The target is thioredoxin from Paenibacillaceae.

Target sequence: MSVQEVNDSTFDSSIAKQGLTLVDFGAVWCPPCKALLPIMDTLSTERGDALRVLKVDCDDSPETASRYGVMSMPTVIVFHDGEPVEKLVGLRPKSAYENVLDKYAVKA

Starting minibinder sequence: WEPRRFEARAEAINSPEQMREFFKETYQDQWEALMAVEDPERRARIEALRLENFALFIRWNLAFMNGGARAELAAIKAEKKRLGRRILALDDQ

Modelled complex:
Amino acid sequence: MSVQEVNDSTFDSSIAKQGLTLVDFGAVWCPPCKALLPIMDTLSTERGDALRVLKVDCDDSPETASRYGVMSMPTVIVFHDGEPVEKLVGLRPKSAYENVLDKYAVKA
Amino acid sequence: WEPRRFEARAEAINSPEQMREFFKETYQDQWEALMAVEDPERRARIEALRLENFALFIRWNLAFMNGGARAELAAIKAEKKRLGRRILALDDQ
């Protein structure tokens, strides 16, 4: 699996109906958003088919950002079985994202 | 996130200093990255563009929450994208 860029028209259909989806909300001009990209790429590679990783550009997709209350960037939202379950505001160490993913990984 | 809290906070802004404080509250990681820029003139240019982009972010969300016209929302979105490219260009220097 690789990080897939989505927008206002493709977001809903891109969320996995079963299992975990991790969504990275950012912008191209946002330096901490750039720093998060390698973490997202590593998580996508490590977790393979167990995790779908999406990227949303908040300038291109402001409706999605507004719908999920993304006020600050970067923000990561974790979906489980199609529903948002966790929201992590700001750049975090990789372990913060891993802890959230592990919390839900065996519940299916 | 509460739309009414966002609206009330945005409506309370009456000065550039208040806008800067709202930006700091909202974008703490971005503010910290900005303060790490060593050249004060470059830092000031980036700050000005980010505050302008944040003002457009506020305008877009207020318009969206209040049923604003599609043309208005699209115009603000286009302007934010132009500002984002300008900010990115300063980062490449």

All structures and outcomes described here come from computation, and none has been measured in the laboratory.

The first candidate, W60S/F64H, is predicted to bind worse than the starting design. Both positions lie on the binder's fourth helix, where Trp60 rests against the target's Pro62 and Glu63, and Phe64 against its Glu63 and Ser66. Serine and histidine are smaller and more polar, so they probably cover this target helix less well. The candidate cannot be placed reliably on the target, which leaves its own contacts unknown.

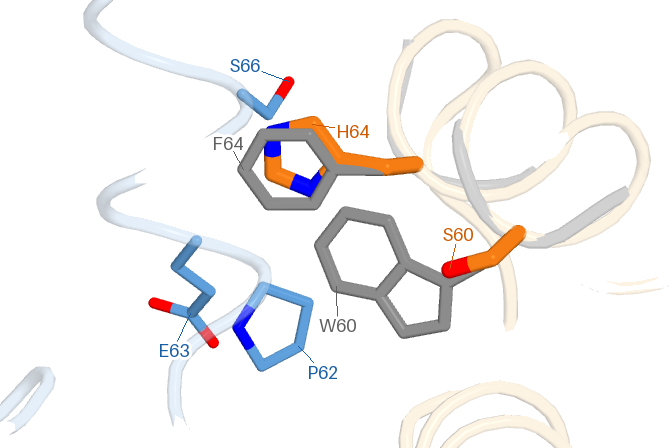
W60S/F64H laid onto the earlier design's pose, with old side chains in gray, new ones in orange and target residues Pro62, Glu63 and Ser66 in blue. Throughout, dashed lines are the polar contacts of just the one model drawn; the text follows the consensus of the predictions, so the two can differ.

With F57K/W60V, predicted affinity decreases relative to the start. The binder's Phe57, also on the fourth helix, normally lies against the target's Met71. No dependable pose emerges, but a charged lysine is a poor chemical match for methionine, and valine has much less reach than tryptophan. Either replacement could account for the loss.

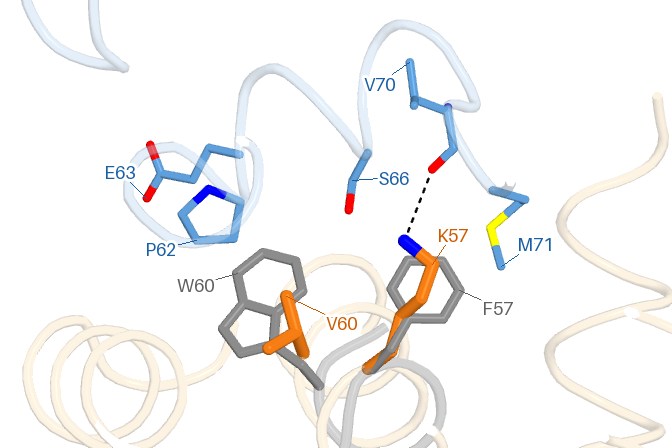
F57K/W60V beside target residues Pro62, Glu63, Ser66, Val70 and Met71.

The single replacement K80H scores below the starting design. Lys80, on the binder's fifth helix, forms a salt bridge with the target's Asp59. Histidine is shorter and mostly uncharged at neutral pH, so loss of that pairing is a reasonable inference, although the new geometry is uncertain.

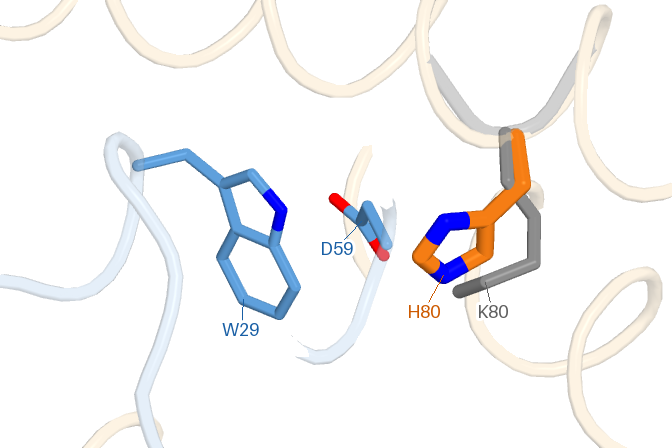
K80H laid onto the earlier design's pose, near the target's Trp29 and Asp59.

R50P/L88V scores about level with the start and is not kept. Arg50, on the binder's fourth helix, only grazes the target's Trp29 and Pro31, while Leu88 on the fifth meets the target's Val28. Proline usually strains a helix, and without a trustworthy pose the contacts cannot explain why it is tolerated here.

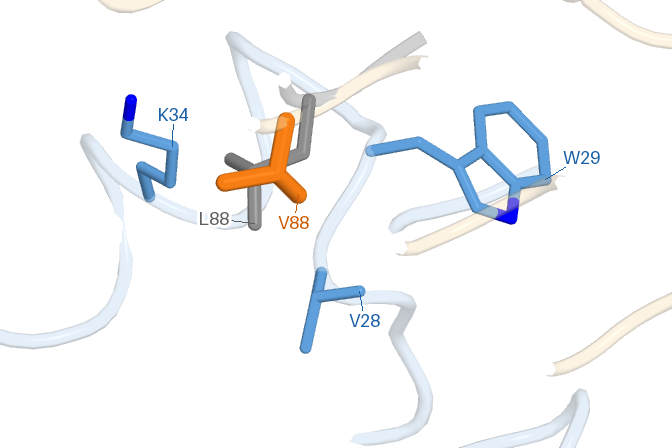
L88V with target residues Val28, Trp29 and Lys34.

F64L/L88F underperforms the starting design in silico. It removes the binder's ring beside the target's Glu63 and Ser66 and introduces one where leucine met the target's Val28. Both positions remain hydrophobic, which suggests that shape matters too, but the candidate's placement is unresolved and the two effects cannot be separated.

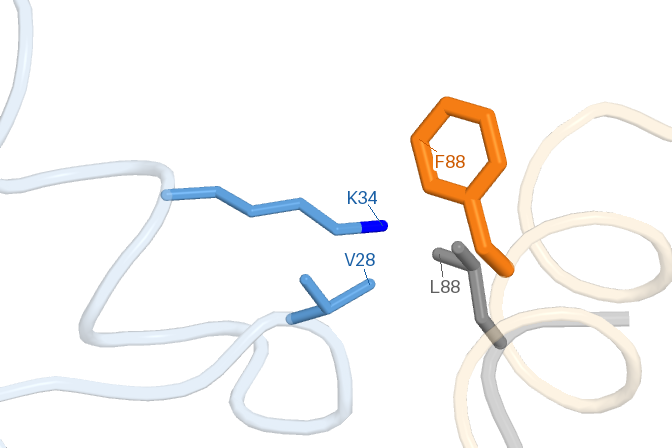
L88F next to the target's Val28 and Lys34.

With Y27Q, predicted affinity increases greatly, and this candidate becomes the best design so far. Tyr27, in a binder loop, leaned against the target's Met71 and Ser72. Gln27 keeps the contact with Ser72 and makes a hydrogen bond to the backbone of Met71. A slim, flexible amide plausibly suits this target loop, whose main chain offers polar partners, better than a bulky ring does.

The surrounding interface also shifts. The binder's Pro3 reaches the target's Met71, and its Trp60 gains a hydrogen bond to the target's Ser66. Meanwhile, binder Trp1 leaves target Gly69, binder Thr26 loses its backbone hydrogen bond to target Ser72, and binder Gln30 parts from target Cys30. The benefit may therefore reflect a broader resettling.

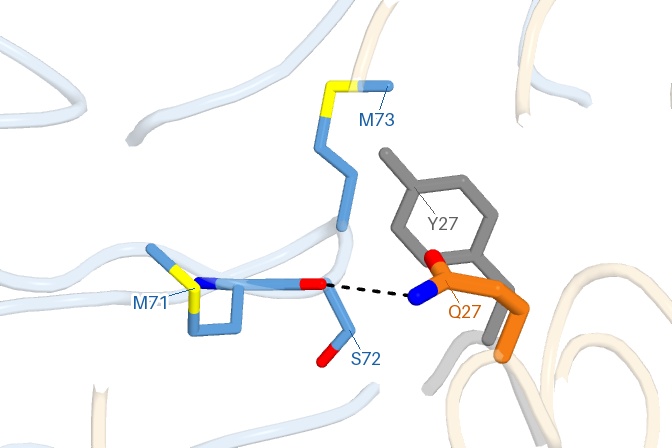
Y27Q alongside target residues Met71, Ser72 and Met73.

Built on the Gln27 design, W60F/F64Q is predicted to bind far worse. Phe60 still touches the target's Pro62 and Glu63 but cannot donate tryptophan's hydrogen bond to Ser66. Gln64 bonds to that serine, while giving up the contacts of the phenylalanine ring. Elsewhere, the binder's Trp1 and Pro3 lose the target's Met71. New interactions, including a salt bridge from binder Lys77 to target Asp8, evidently do not compensate, and reduced aromatic coverage is a likely cause.

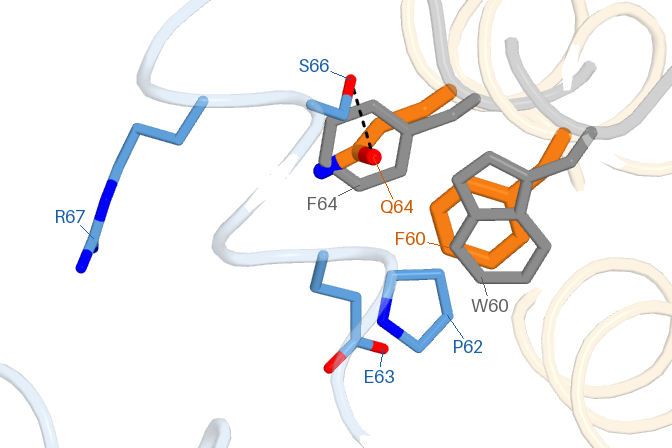
W60F/F64Q facing the target's Pro62, Glu63, Ser66 and Arg67.

Q27Y/K81N scores far below the best design so far. It restores the loop tyrosine and removes Lys81 from the binder's fifth helix, where it lay against the target's Asp59 and formed a salt bridge with Asp60. The new contacts cannot be assigned with confidence. Reversing Y27Q should be costly by itself, so this candidate says little about the lysine alone.

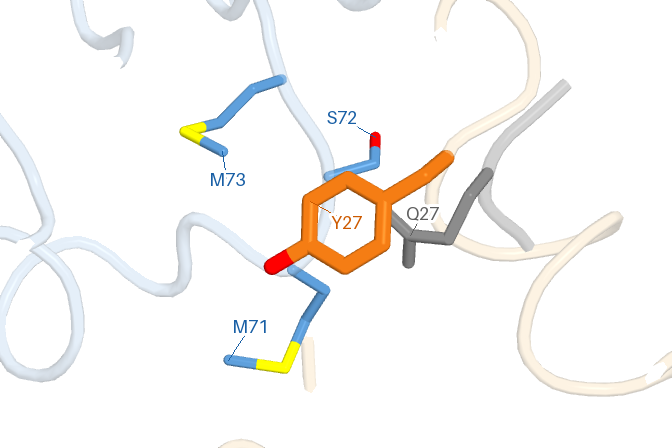
Q27Y laid onto the earlier design's pose, with target residues Met71, Ser72 and Met73.

When R50P/L88V is applied to the Gln27 design, predicted affinity decreases. In this background the binder's Arg50 rests on the target's Pro31, whereas Pro50 finds no lasting partner. Val88 retains leucine's contacts with the target's Val28 and Trp29, but the bond from binder Trp60 to target Ser66 disappears. The same pair was neutral earlier, perhaps because the arginine then had less contact to lose.

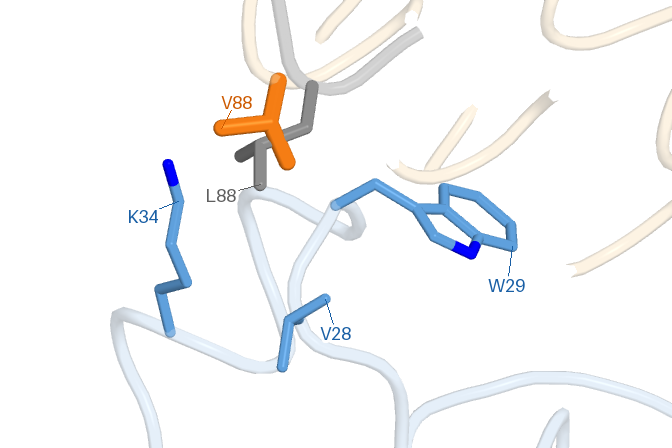
L88V near the target's Val28, Trp29 and Lys34.

W60Y underperforms the Gln27 design in silico. Tyrosine preserves the contacts with the target's Pro62 and Glu63 but lacks the hydrogen bond to Ser66, and binder Lys81 settles against target Asp60. Because this replacement comes alone, it shows that the predictions prefer tryptophan even to another aromatic residue. The larger ring, the position of its hydrogen bond donor, or both may be responsible.

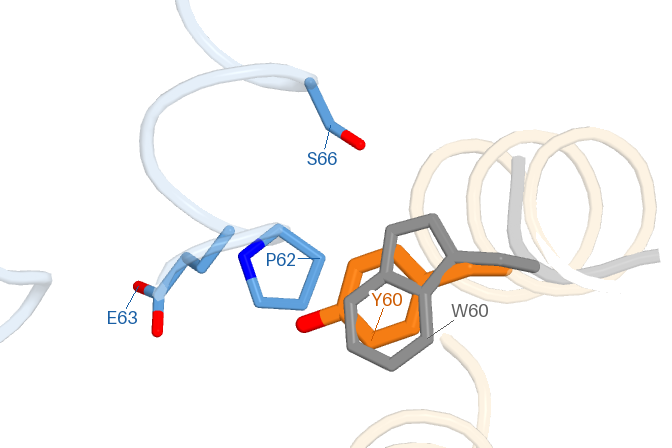
W60Y beside target residues Pro62, Glu63 and Ser66.

Predicted affinity decreases sharply with F6L/K80G. In the best design so far, Phe6 on the first helix contacts the target's Met71, and Lys80 pairs with the target's Asp59. Leucine offers methionine no aromatic face, while glycine removes the charge and tends to loosen a helix. These remain chemical inferences, since the model does not settle on a binding arrangement.

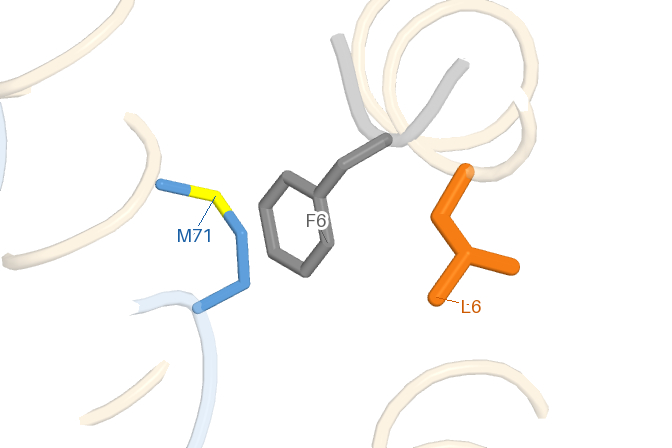
F6L laid onto the earlier design's pose, next to the target's Met71.

K77R/K81S, both on the binder's fifth helix, is predicted to bind worse than the Gln27 design. Arg77 reproduces the lysine's interactions, bonding to the backbone of the target's Asp60 and lying against Asp60 and Pro62. Ser81, however, only brushes Asp60, giving up the salt bridge and the contact with Asp59. Position 81 is thus the likelier source of the loss, though the bond from binder Trp60 to target Ser66 also goes.

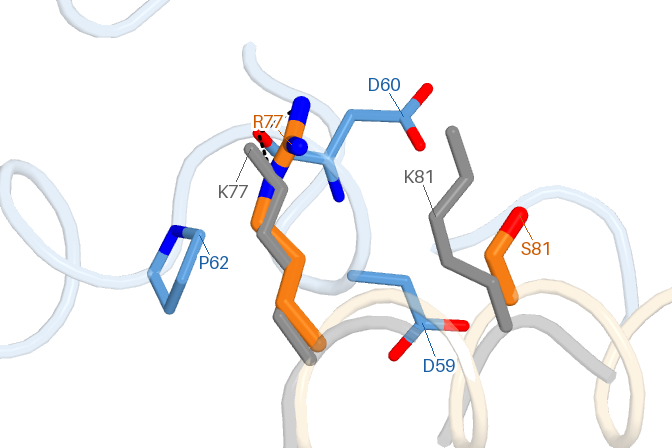
K77R/K81S with the target's Asp59, Asp60 and Pro62.

K80R/I87P scores far below the best design so far. Arginine could in principle keep the salt bridge to the target's Asp59. Proline removes the isoleucine that meets the target's Trp29 and, lacking a backbone amide hydrogen, may distort the binder's fifth helix. It is the more suspect replacement, but there is no reliable complex to support that reading.

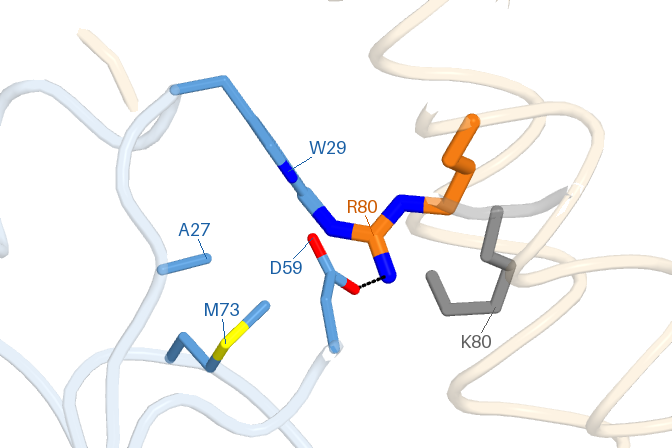
K80R among target residues Ala27, Trp29, Asp59 and Met73.

E7Y/Q30I outperforms the Gln27 design in silico by a wide margin, and both replacements are carried forward. Glu7, on the binder's first helix, had no stable partner, whereas Tyr7 joins the side chains around the target's Met71. Aromatic rings generally pair well with methionine's polarizable sulfur. On the binder's third helix, Gln30 touched the target's Trp29, and Ile30 extends that contact to Cys30 and Pro32.

Binder Trp1 loses target Met71, and the bond from binder Trp60 to target Serine 66 is lost as well, so a high-ranking design does not require that bond. Added nonpolar contact probably explains the gain, but this candidate alone cannot divide the credit.

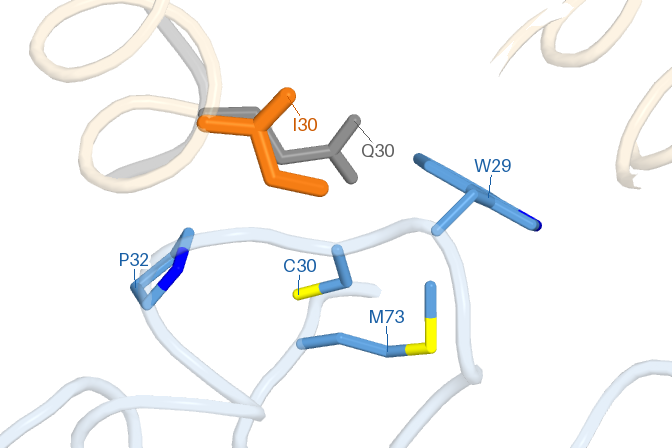
Q30I beside the target's Trp29, Cys30, Pro32 and Met73.

With I30Q/D91Y, predicted affinity increases again, giving a new best design so far. The restored Gln30 exchanges isoleucine's nonpolar contacts for a hydrogen bond to the backbone of the target's Met73. On the binder's fifth helix, Asp91 only skimmed the target's Trp29, Pro31 and Lys34, while Tyr91 sits against Pro31, a favorable kind of ring pairing. Binder Asp92 also gains a salt bridge to target Lys34, and binder Arg50 moves from target Pro31 to Trp29. Since Ile30 can be given up, the two new tyrosines together account for the advance over the design carrying only Y27Q.

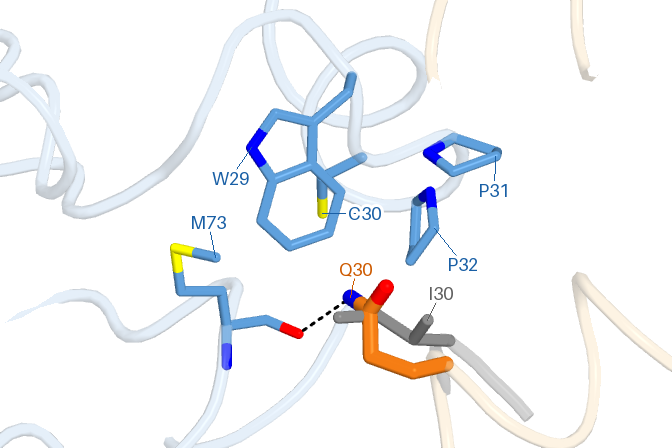
I30Q with target residues Trp29, Cys30, Pro31, Pro32 and Met73.

W1F/W60R is predicted to bind far worse than this new design. At the binder's N-terminus, either aromatic residue makes only glancing contact with the target's Met71. Arg60 keeps the target's Pro62 but loses Glu63, and forms no salt bridge with it despite the opposite charge. This points to position 60, where a broad ring seems more useful than a positive charge.

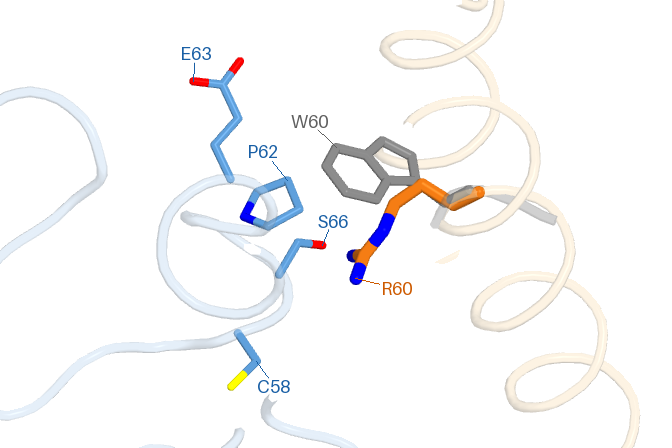
W60R near the target's Cys58, Pro62, Glu63 and Ser66.

Q27Y/Q30L strongly underperforms the best design so far in silico. Tyr27 retains the hydrogen bond to the target's Met71 backbone and touches Ser72 and Met73. Leu30 meets the target's Cys30 and Pro32 but loses glutamine's bond to the Met73 backbone. Binder Arg50 gains a bond to the backbone of target Trp29, while binder Pro3 and Leu88 lose target Met71 and Trp29, respectively. The Met71 hydrogen bond alone therefore seems insufficient to explain the preference for Gln27, and the ring's bulk may disturb the fit elsewhere.

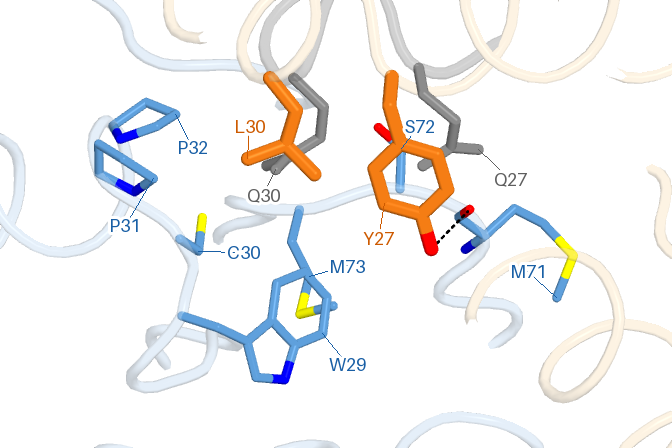
Q27Y/Q30L with target residues Trp29 to Pro32 and Met71 to Met73.

W1D/N61S leaves predicted affinity essentially unchanged and is not adopted. Asp1 gives up a marginal contact with the target's Met71, and Ser61, on the binder's fourth helix, loses asparagine's hydrogen bond to the target's Ser66. Neither interaction appears to contribute much, perhaps because water can readily satisfy the serine.

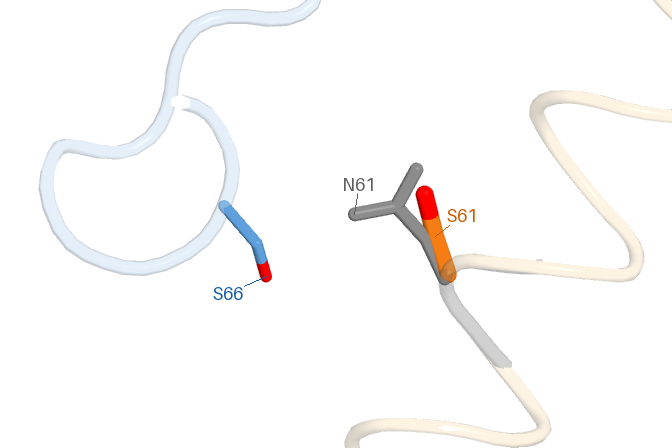
N61S opposite the target's Ser66.

P3R scores on a par with the best design so far, which stays in place. Like proline, Arg3 on the first helix contacts the target's Met71, and it adds hydrogen bonds to the backbone and side chain of the target's Ser66. The extra contacts do not explain the level result, though the cost of ordering and desolvating arginine may offset them.

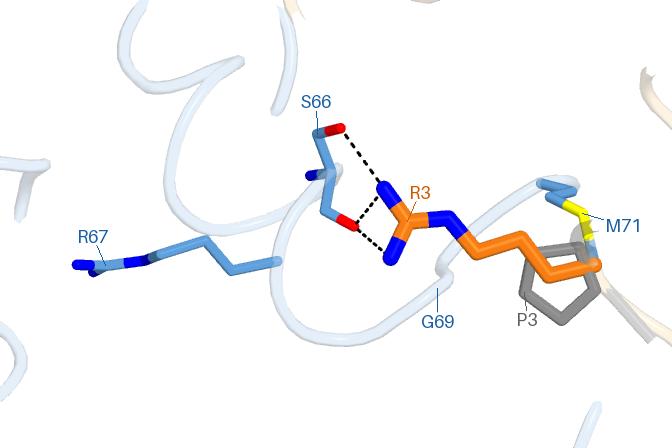
P3R beside target residues Ser66, Arg67, Gly69 and Met71.

The best design overall is E7Y/Y27Q/D91Y relative to the start. It is predicted to bind far better than the starting design, and its interface is modelled with confidence.

Final sequence: WEPRRFYARAEAINSPEQMREFFKETQQDQWEALMAVEDPERRARIEALRLENFALFIRWNLAFMNGGARAELAAIKAEKKRLGRRILALYDQ

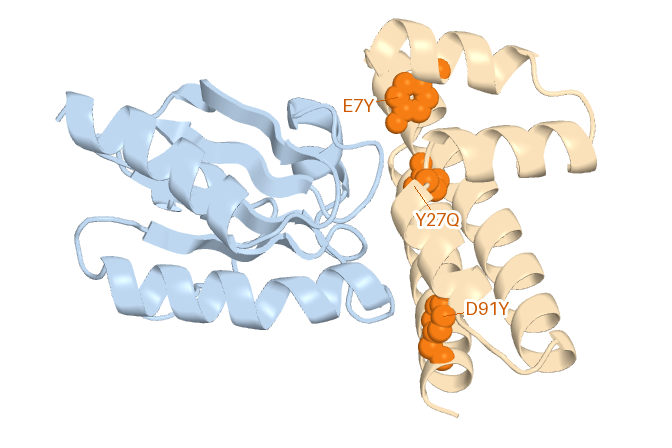
The whole final complex, with the target in pale blue, the binder in pale orange and side chains that differ from the start as orange spheres.

Against this thioredoxin, the predictions favor a binder that surrounds the target's Met71 with aromatic side chains, here Phe6, Tyr7 and Phe57, and offers glutamines at positions 27 and 30 to the backbone of the same loop. Gln27 has the clearest support, while position 30 also accommodates isoleucine. The target's Val28, Trp29 and Pro31 are matched by hydrophobic or aromatic residues at binder positions 87, 88 and 91. Along the target helix bearing Pro62, Glu63 and Ser66, the preferred binder residues are Trp60 and, on evidence from paired replacements only, Phe64. The target's Asp59 and Asp60 are best served by the binder's lysines at 77, 80 and 81.

The predictions disfavor tyrosine at binder position 27, substitutes for Trp60, and loss of the positive charge at 80 or, less certainly, 81. Proline and glycine within the fourth and fifth helices also look risky, although they appear only alongside other replacements. Binder positions 1, 3 and 61 seem more permissive, and the hydrogen bonds gained or lost there make little difference to predicted affinity.